Editing a nanobody against a GBF1-like protein from Ranunculales

The target was a GBF1-like tetratricopeptide repeats domain-containing protein from Ranunculales, possibly a single domain of it: MVVFTLLDDLLEISQSHSTKDYHNIEGTLVLAMMLLSKVFLQILHDLSQLATFCKLWLGVLTRMEKYMKAKIKGKRSEKLQHLVPELLKSTLFVMKARGVLIPRSALGGDSLWELMWLHVNNINPSLQCEVFPNLDYVNV

The starting binder was a nanobody of 114 residues: QVQLVESGGGLVQAEGSLRLSCLVSGDVSSNVILGWYRQAPGKQREFVARIFTGGYIGYADSVRGRFTISKDNSKKTLYLQMGSLQPEDTAVYYCRLLSRKEYWGQGTQVTVSS

Predicted complex (target, then binder):
């Protein structure tokens, strides 16, 4: 929770009144995303035992998407645009290997997993089937 | 802004069929989930069917095999083909679009008589 507040504040500062140059701001945001993923994975087992784990994971996805789409002095970051999709891929791989992905059938019409899917598809469309393998396929 | 307008509801006999339509207008994100929900008298609104960007589809167990969700991107219209209708399918049916925001239509009444 505190980590999300810090990430949100850092993003807001990077977009408003910074006198720092573009590359310093971009480097800070890149480091923040790498640390988010690293810390999340280091404590993944403990986090996965919490009743609030789905909301925490959604919180991580939300910040990844915001950072990937952030404009620094009016420009999108190429480093974040390349980093964040790969961070998501590696994070999902570890979660899947550790069996912490949420079964689709347990969610029914639950909007939490829909929001997770939307974030994953926005960040890295190649991963859309990796989180929800039991979806029925019809008209495309 | 996004607007959703349902049509096609009405009165139908048991074992009958009905097709609902939902016209989607406004600035719609390229990454969305479209769906149908229903609310029977005295019950909470429940999920019926959804379709994801890319064509993945999910159904509630109670309608699987009887209902078919589809969309026509050229007409910006979501459909729900309802077959083998039963009295318990009686409800107000709502069109829903989820993106950054959740949008709902006004609903269309479906009544199935026995």
């Amino acid at each position: 929770m505190v980590v999300f507040t810090l990430l949100d504040d850092l993003l807001e500062i990077s977009q408003s009144h910074s006198t720092k140059d573009y590359h310093n701001i971009e480097g800070t945001l890149v480091l923040a995303m790498m640390l988010l993923s690293k810390v999340f994975l280091q404590i993944l087992h403990d986090l996965s035992q919490l009743a609030t784990f789905c909301k925490l994971w959604l919180g991580v996805l939300t910040r990844m998407e915001k950072y990937m789409k952030a404009k620094i002095k009016g420009k999108r970051s190429e480093k974040l645009q390349h980093l964040v999709p790969e961070l998501l891929k590696s994070t999902l791989f570890v979660m899947k290997a550790r069996g912490v992905l949420i079964p689709r059938s347990a969610l029914g019409g639950d909007s939490l997993w829909e929001l997770m899917w939307l974030h994953v598809n926005n960040i890295n469309p190649s991963l859309q089937c990796e989180v929800f393998p039991n979806l029925d396929y019809v008209n495309v | 802004q996004v607007q959703l307008v349902e049509s096609g509801g009405g009165l139908v006999q048991a074992e009958g069929s009905l097709r609902l339509s939902c016209l989607v207008s406004g600035d719609v994100s390229s990454n969305v989930i479209l769906g149908w929900y229903r609310q029977a008298p005295g019950k909470q609104r429940e999920f019926v069917a959804r379709i994801f960007t890319g064509g993945y589809i999910g159904y509630a167990d109670s309608v699987r095999g009887r209902f078919t969700i589809s969309k026509d991107n050229s007409k910006k219209t979501l459909y729900l083909q309802m077959g083998s209708l039963q009295p318990e399918d009686t409800a107000v049916y709502y069109c829903r679009l989820l993106s950054r925001k959740e949008y709902w239509g006004q609903g269309t009444q479906v009544t199935v008589s026995s």

The site combined a helical surface of the target, including Glu114, Leu115, Trp117, Leu118, Asn121 and Asn122, with a loop around Leu135 to Val138. The binder's CDR1 and CDR3 met the helical part, while CDR2 reached across to the loop. Residues are numbered sequentially along each chain, without an antibody scheme.

All structures and binding effects here were model predictions, and experiments might show something different. Each trial edited the best design so far, called the parent.

Trial 1. Ser29Pro/Tyr56Asp/Ile57Thr altered the binder's CDR1 and CDR2. Ser29 had no steady contact, Tyr56 lay against target Gln128, Cys129, Leu135 and Tyr137, and Ile57 touched target Val138 and shared a backbone hydrogen bond with Asp136. The variant came out behind in the prediction. Asp56 only grazed target Cys129, Pro29 and Thr57 had no partners, and the binder shifted, losing the salt bridge from its Arg64 to target Asp136. Replacing a large ring with a small acid probably suited this largely hydrophobic patch poorly.

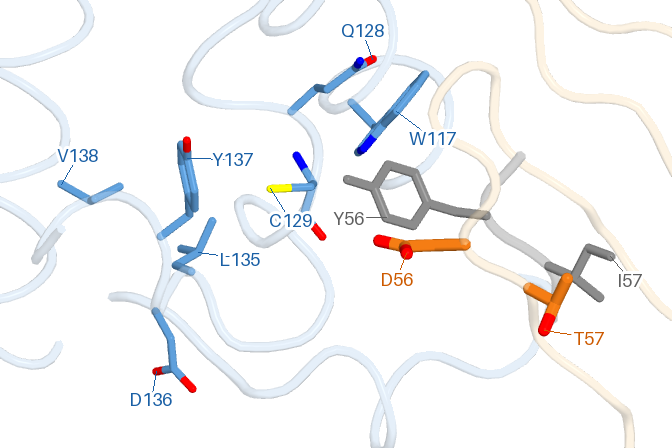
Tyr56Asp/Ile57Thr near target Cys129, Leu135 and Tyr137, with old side chains in gray, new ones in orange and target residues in blue. The close-ups each come from a single predicted structure, whose polar contacts are dashed; the discussion ignores those that don't recur across predictions.

Trial 2. Ile57Thr alone changed the binder residue that met target Asp136 and Val138. Predicted affinity stayed about the same, and the parent was retained. Thr57 kept no steady contact, suggesting that those interactions mattered little and that the previous loss involved the other edits.

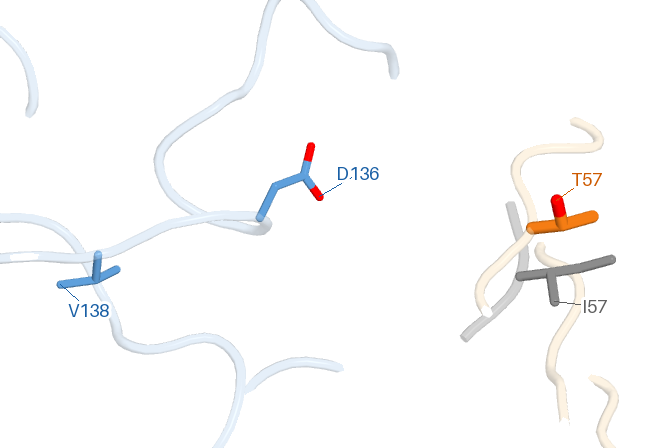
Ile57Thr beside target Asp136 and Val138.

Trial 3. Phe52Met/Tyr56Gly/Ser99Pro replaced the binder's Phe52, which rested on target Trp117 and Leu135, its Tyr56 against the target loop, and its Ser99, which brushed target Leu118. This was a far poorer predicted binder. It could not be placed reliably on the target. Removing both aromatic rings may have cost too much packing, although proline could also have distorted CDR3.

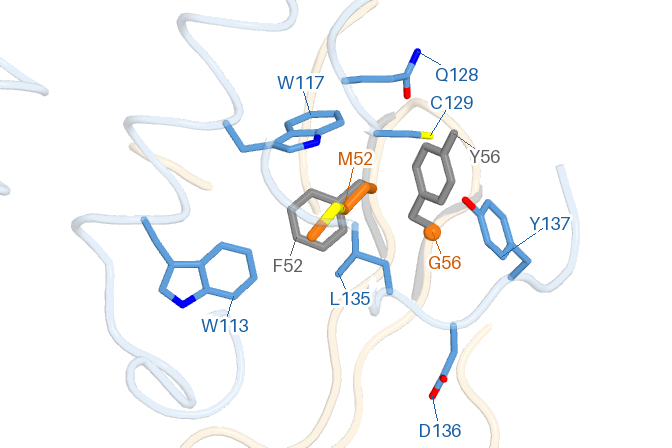
Phe52Met/Tyr56Gly overlaid on the parent's pose, near target Trp117, Leu135 and Tyr137.

Trial 4. Ile33Asn/Leu98Arg changed two hydrophobic binder residues. Both touched target Glu114 and Leu118, with Ile33 also reaching target Trp117 and Leu98 reaching target Leu115. Predicted affinity decreased sharply, and no dependable arrangement emerged. The helix's nonpolar face may have lost too much cover, but neither edit could be blamed individually.

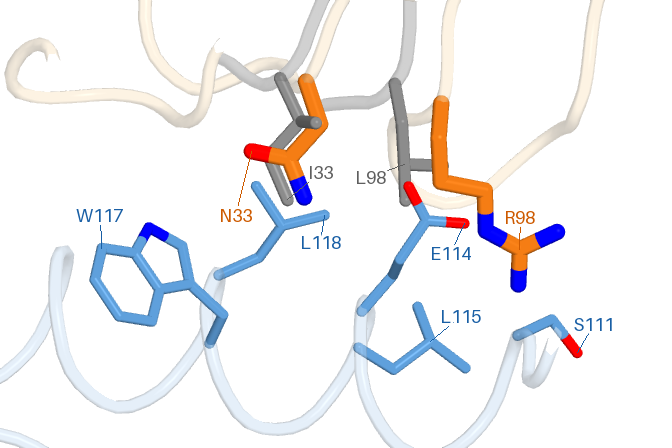
Ile33Asn/Leu98Arg with target Glu114, Leu115, Trp117 and Leu118.

Trial 5. Gly58Asp/Arg100Tyr replaced a binder glycine without steady contacts and an arginine close to the similarly charged target Lys69. The variant was predicted to bind better and became the parent. Asp58 formed a salt bridge with target Arg104 and touched Leu135. Tyr100 lay against target Leu118 and His119 and hydrogen-bonded to Glu65, His119 and Asn122. The new charge pair, the relief of repulsion and the tyrosine's contacts could all have contributed.

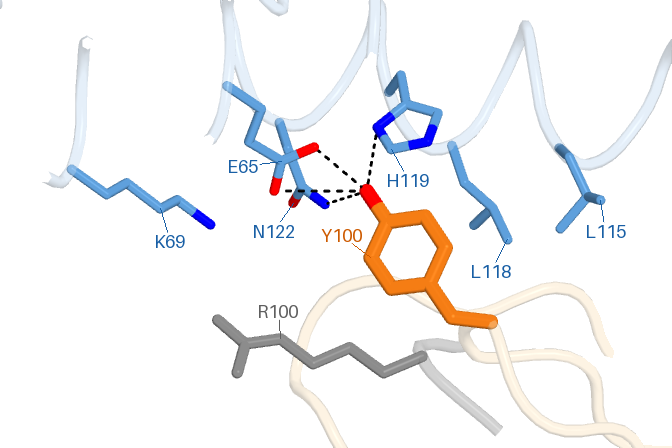
Arg100Tyr among target Glu65, Lys69, Leu118, His119 and Asn122.

Trial 6. Lys101Thr changed a CDR3 residue with no lasting target contact. Predicted affinity increased, and the edit was carried forward. Thr101 had no partner either, but the neighboring binder Tyr100 gained a hydrogen bond to the backbone of target His119. The benefit may therefore have been indirect, through the shape or charge of CDR3.

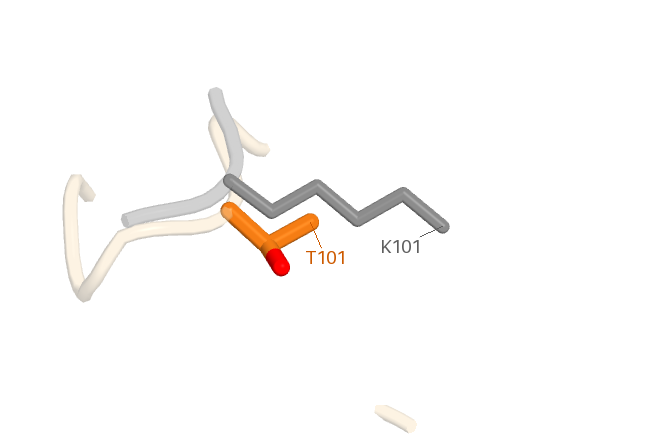
Lys101Thr, with no target residue close enough to be drawn.

Trial 7. Leu98Glu put an acid where the binder's leucine touched target Glu114 and Leu118. It came out far behind in the prediction, and its position on the target was uncertain. The likely cause was a negative charge facing target Glu114, perhaps compounded by lost hydrophobic contact.

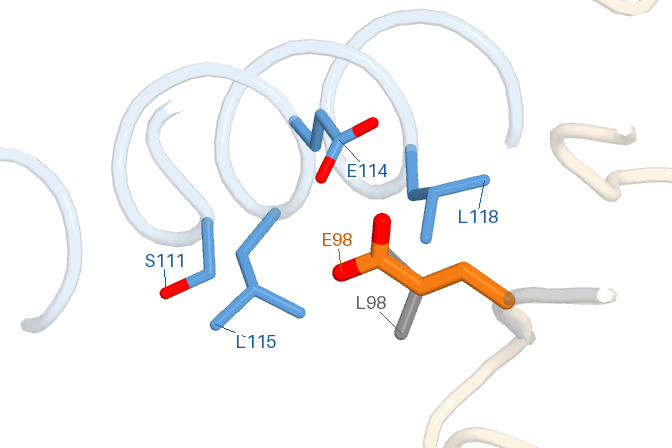
Leu98Glu overlaid on the parent's pose, near target Glu114, Leu115 and Leu118.

Trial 8. Ile57Lys/Arg96Asn changed the binder's Ile57, next to target Val138, and its Arg96, which formed a salt bridge with target Glu114. The result was a poorer predicted binder. It adopted a different pose in which neither new residue held a contact. Since position 57 had tolerated threonine, the missing salt bridge seemed the likelier cause, though lysine might have done harm too.

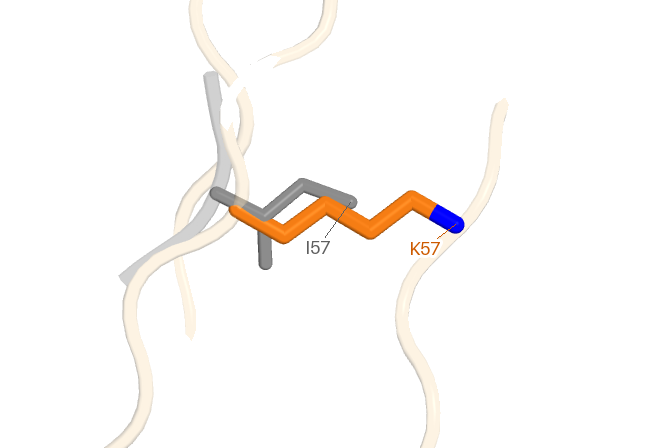
Ile57Lys with the parent overlaid on the new pose and no target residue near enough to show.

Trial 9. Arg50Gln/Tyr56Pro/Leu98Arg edited the binder across both parts of the site. Arg50 touched target Trp113 and paired with Glu114, Tyr56 covered target Gln128, Cys129, Leu135 and Tyr137, and Leu98 met target Glu114 and Leu118. The combination came out ahead in the prediction and became the parent. Gln50 hydrogen-bonded to the backbone of target Leu107, and Pro56 kept contact with target Leu135 and Tyr137. Arg98 formed a salt bridge with target Glu114, hydrogen-bonded to Ser111 and lay along Leu115. Elsewhere in the binder, Tyr37 gained a bond to the backbone of target Gly109, Asn31 rearranged its bonds, and Ile33 left target Leu118. Arg98 plausibly took over the charge pairing from position 50. Its different fate in trial 4 suggested that the accompanying edits mattered.

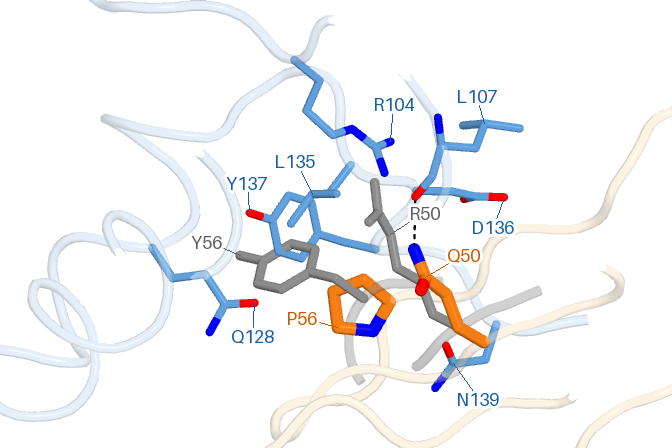
Arg50Gln/Tyr56Pro near target Arg104, Leu107, Leu135 and Tyr137.

Trial 10. Gln50His replaced the binder glutamine that bonded to the backbone of target Leu107. Predicted affinity decreased greatly. His50 hydrogen-bonded to target Arg104 instead, while binder Tyr37, Phe47 and Asp58 lost their respective contacts with target Gly109, Gly108 and Leu107. The stiffer ring apparently could not fit against this loop as glutamine had.

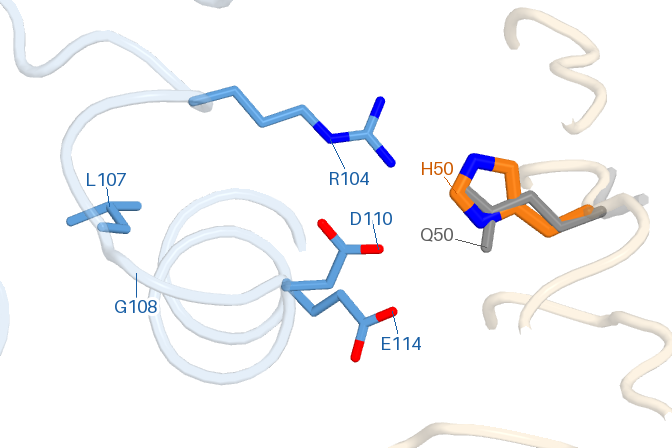
Gln50His beside target Arg104, Leu107 and Gly108.

Trial 11. Ile57Asn/Tyr100Phe changed the binder's Ile57, by then only skimming target Asp136 and Asn139, and its Tyr100, which hydrogen-bonded to target Glu65, His119 and Asn122. The variant was predicted to bind much worse. Asn57 had no steady partner, and Phe100 still touched target Leu115, Leu118 and His119 but made no hydrogen bonds. Binder Gln50 and Arg98 also lost hydrogen bonds. The missing tyrosine hydroxyl was the probable cause, although that edit was not isolated.

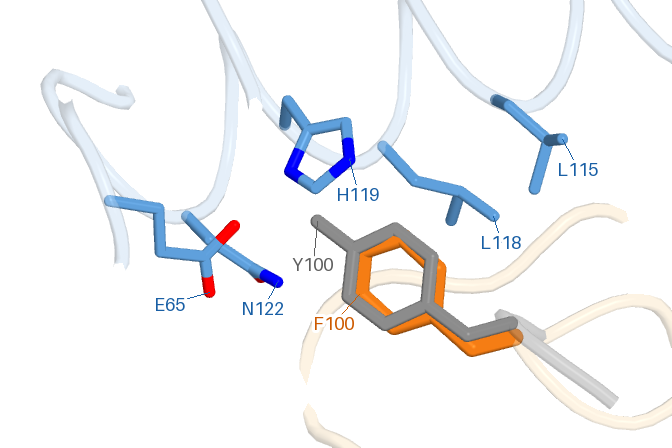
Tyr100Phe among target Glu65, Leu118, His119 and Asn122.

Trial 12. Ile57Asn/Tyr100Ile repeated the edit at the lightly engaged position 57 and put a branched side chain where the binder's tyrosine met target Glu65, Leu115, Leu118, His119 and Asn122. This design fell far behind in the prediction, with no trustworthy placement. Isoleucine offered neither a ring nor a hydroxyl, so it probably matched this partly polar surface badly.

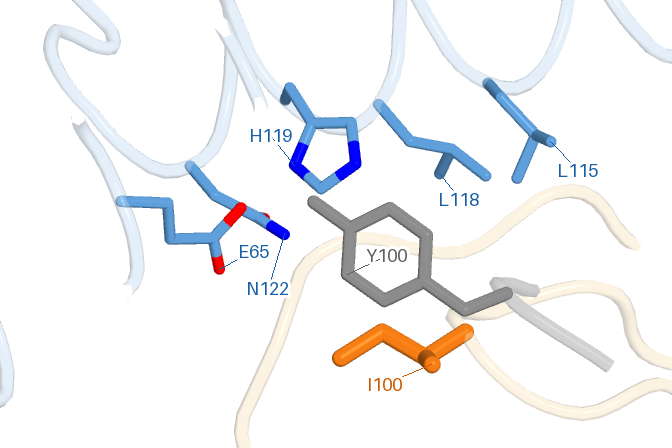
Tyr100Ile with target Glu65, Leu115, His119 and Asn122.

Trial 13. Asn31Ser/Phe52Val/Tyr100Ser shortened three binder side chains. Asn31 had bonded to target Asn121 and Asn122, Phe52 had rested against target Trp113, Trp117 and Leu135, and Tyr100 had occupied the patch around target His119. Predicted affinity decreased steeply, and the complex could not be modelled with confidence. The smaller residues presumably fell short of their partners, but their separate effects remained unknown.

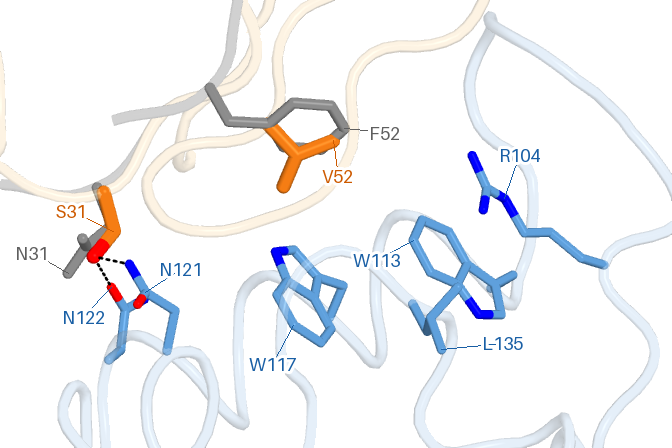
Asn31Ser/Phe52Val near target Trp113, Trp117, Asn121 and Asn122.

Trial 14. Gly55Ser/Asp58Glu/Arg96Tyr altered the binder's Gly55, which grazed target Asp136, along with Asp58 and Arg96, its salt-bridge partners for target Arg104 and Glu114 respectively. It was a much poorer predicted binder and had no reliable pose. Losing the charge at position 96 offered an explanation consistent with trial 8, though the longer acid or the serine might also have interfered.

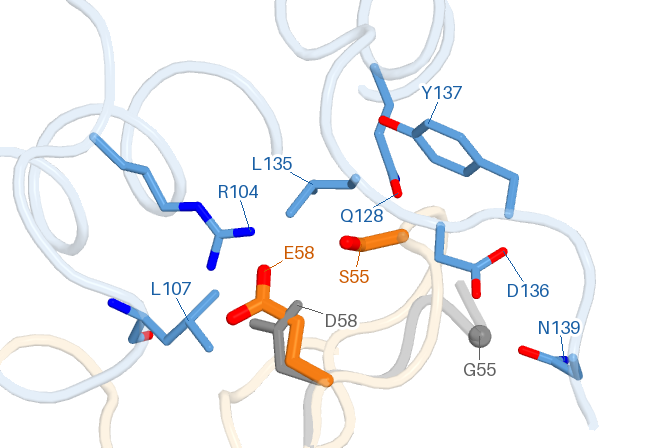
Gly55Ser/Asp58Glu overlaid on the parent's pose, near target Arg104, Leu107 and Asp136.

Trial 15. Phe52Leu exchanged the binder ring lying against target Trp113, Trp117 and Leu135 for a smaller hydrophobic group. The variant was predicted to bind worse. Leu52 reached the tryptophans but not target Leu135, while binder Asn31 rearranged and Gln50 lost its bond to target Leu107. Phenylalanine's size and flat shape probably helped it span helix and loop.

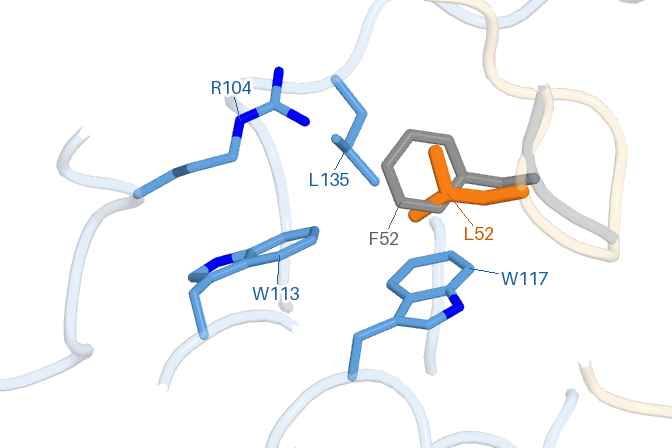
Phe52Leu beside target Trp113, Trp117 and Leu135.

Trial 16. Pro56Trp/Arg98Tyr placed aromatic residues where the binder's proline met target Leu135 and Tyr137 and its arginine engaged target Ser111, Glu114 and Leu115. The prediction put this variant far behind the parent. Trp56 touched target Pro133 instead, and Tyr98 lay against target Glu114 and Leu118 without the salt bridge or hydrogen bond. Binder Thr53 gained contact with target Trp117, but binder Phe47 and Gln50 lost theirs with target Gly108 and Leu107. Both the added bulk and the lost charge may have hurt.

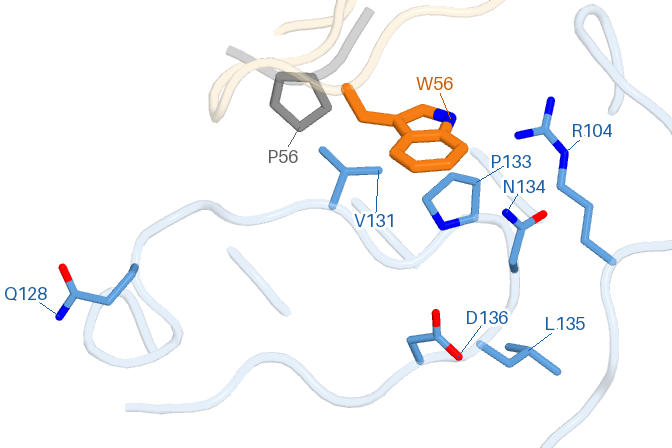
Pro56Trp near target Pro133, Leu135 and Asp136.

Trial 17. Phe52Leu/Ile57Asn/Asp58Phe changed the binder's ring against target Trp113, Trp117 and Leu135, its loosely engaged Ile57, and its acid paired with target Arg104. Predicted affinity decreased. In a shifted pose, Leu52 again missed target Leu135, Asn57 had no partner, and Phe58 leaned against target Arg104 without a salt bridge. Phe52Leu alone had already come out behind, so any further cost from the other edits was unclear.

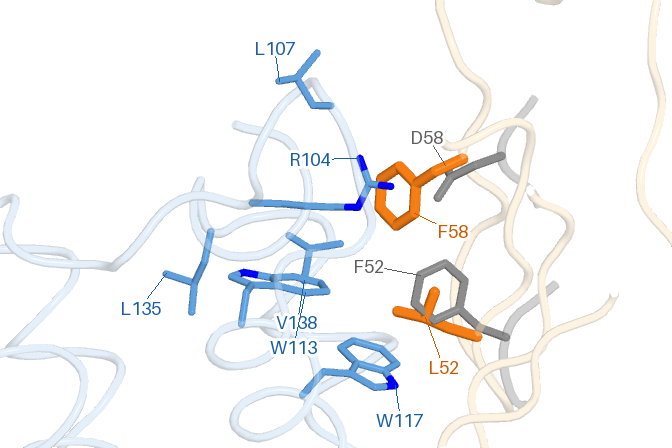
Phe52Leu/Asp58Phe with target Arg104, Trp113, Trp117 and Leu135.

The best design overall came from trial 9 and was predicted to bind far better than the start. It carried Arg50Gln/Tyr56Pro/Gly58Asp/Leu98Arg/Arg100Tyr/Lys101Thr.

Its sequence was: QVQLVESGGGLVQAEGSLRLSCLVSGDVSSNVILGWYRQAPGKQREFVAQIFTGGPIDYADSVRGRFTISKDNSKKTLYLQMGSLQPEDTAVYYCRLRSYTEYWGQGTQVTVSS

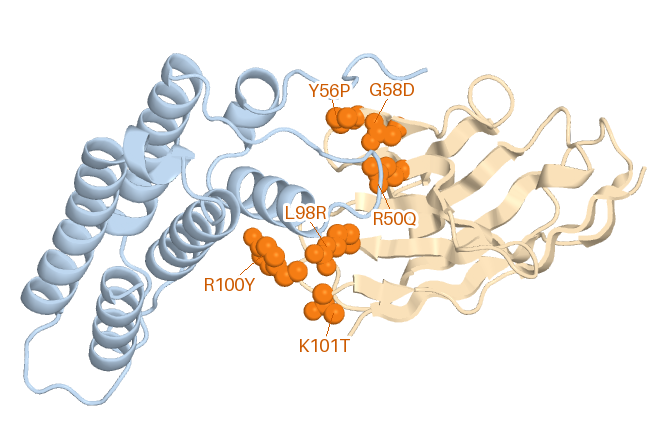
The final complex, with the target in pale blue, the binder in pale orange and side chains that differ from the start as orange spheres.

For this target, the predictions favored a hydrophobic center surrounded by matched charges and hydrogen bonds. At the center, binder Phe52 spanned target Trp113, Trp117 and Leu135, supported by binder Ile33 on the helix and a compact, nonpolar Pro56 on the loop. Binder Tyr100 supplied both a ring and a hydroxyl near target Glu65, His119 and Asn122. Arginines at binder positions 96 and 98 paired with target Glu114, and binder Asp58 paired with target Arg104. The binder's Asn31, Tyr37 and Gln50 bonded to the target backbone. Threonine was preferred to lysine at binder position 101, while position 57 appeared to contribute little.

The clearest things to avoid in the binder, each tested alone, were glutamate at 98, histidine at 50 and leucine at 52. Combined edits also suggested that the predictions disfavored removing Arg96, making position 33 polar, or giving up the hydroxyl of Tyr100.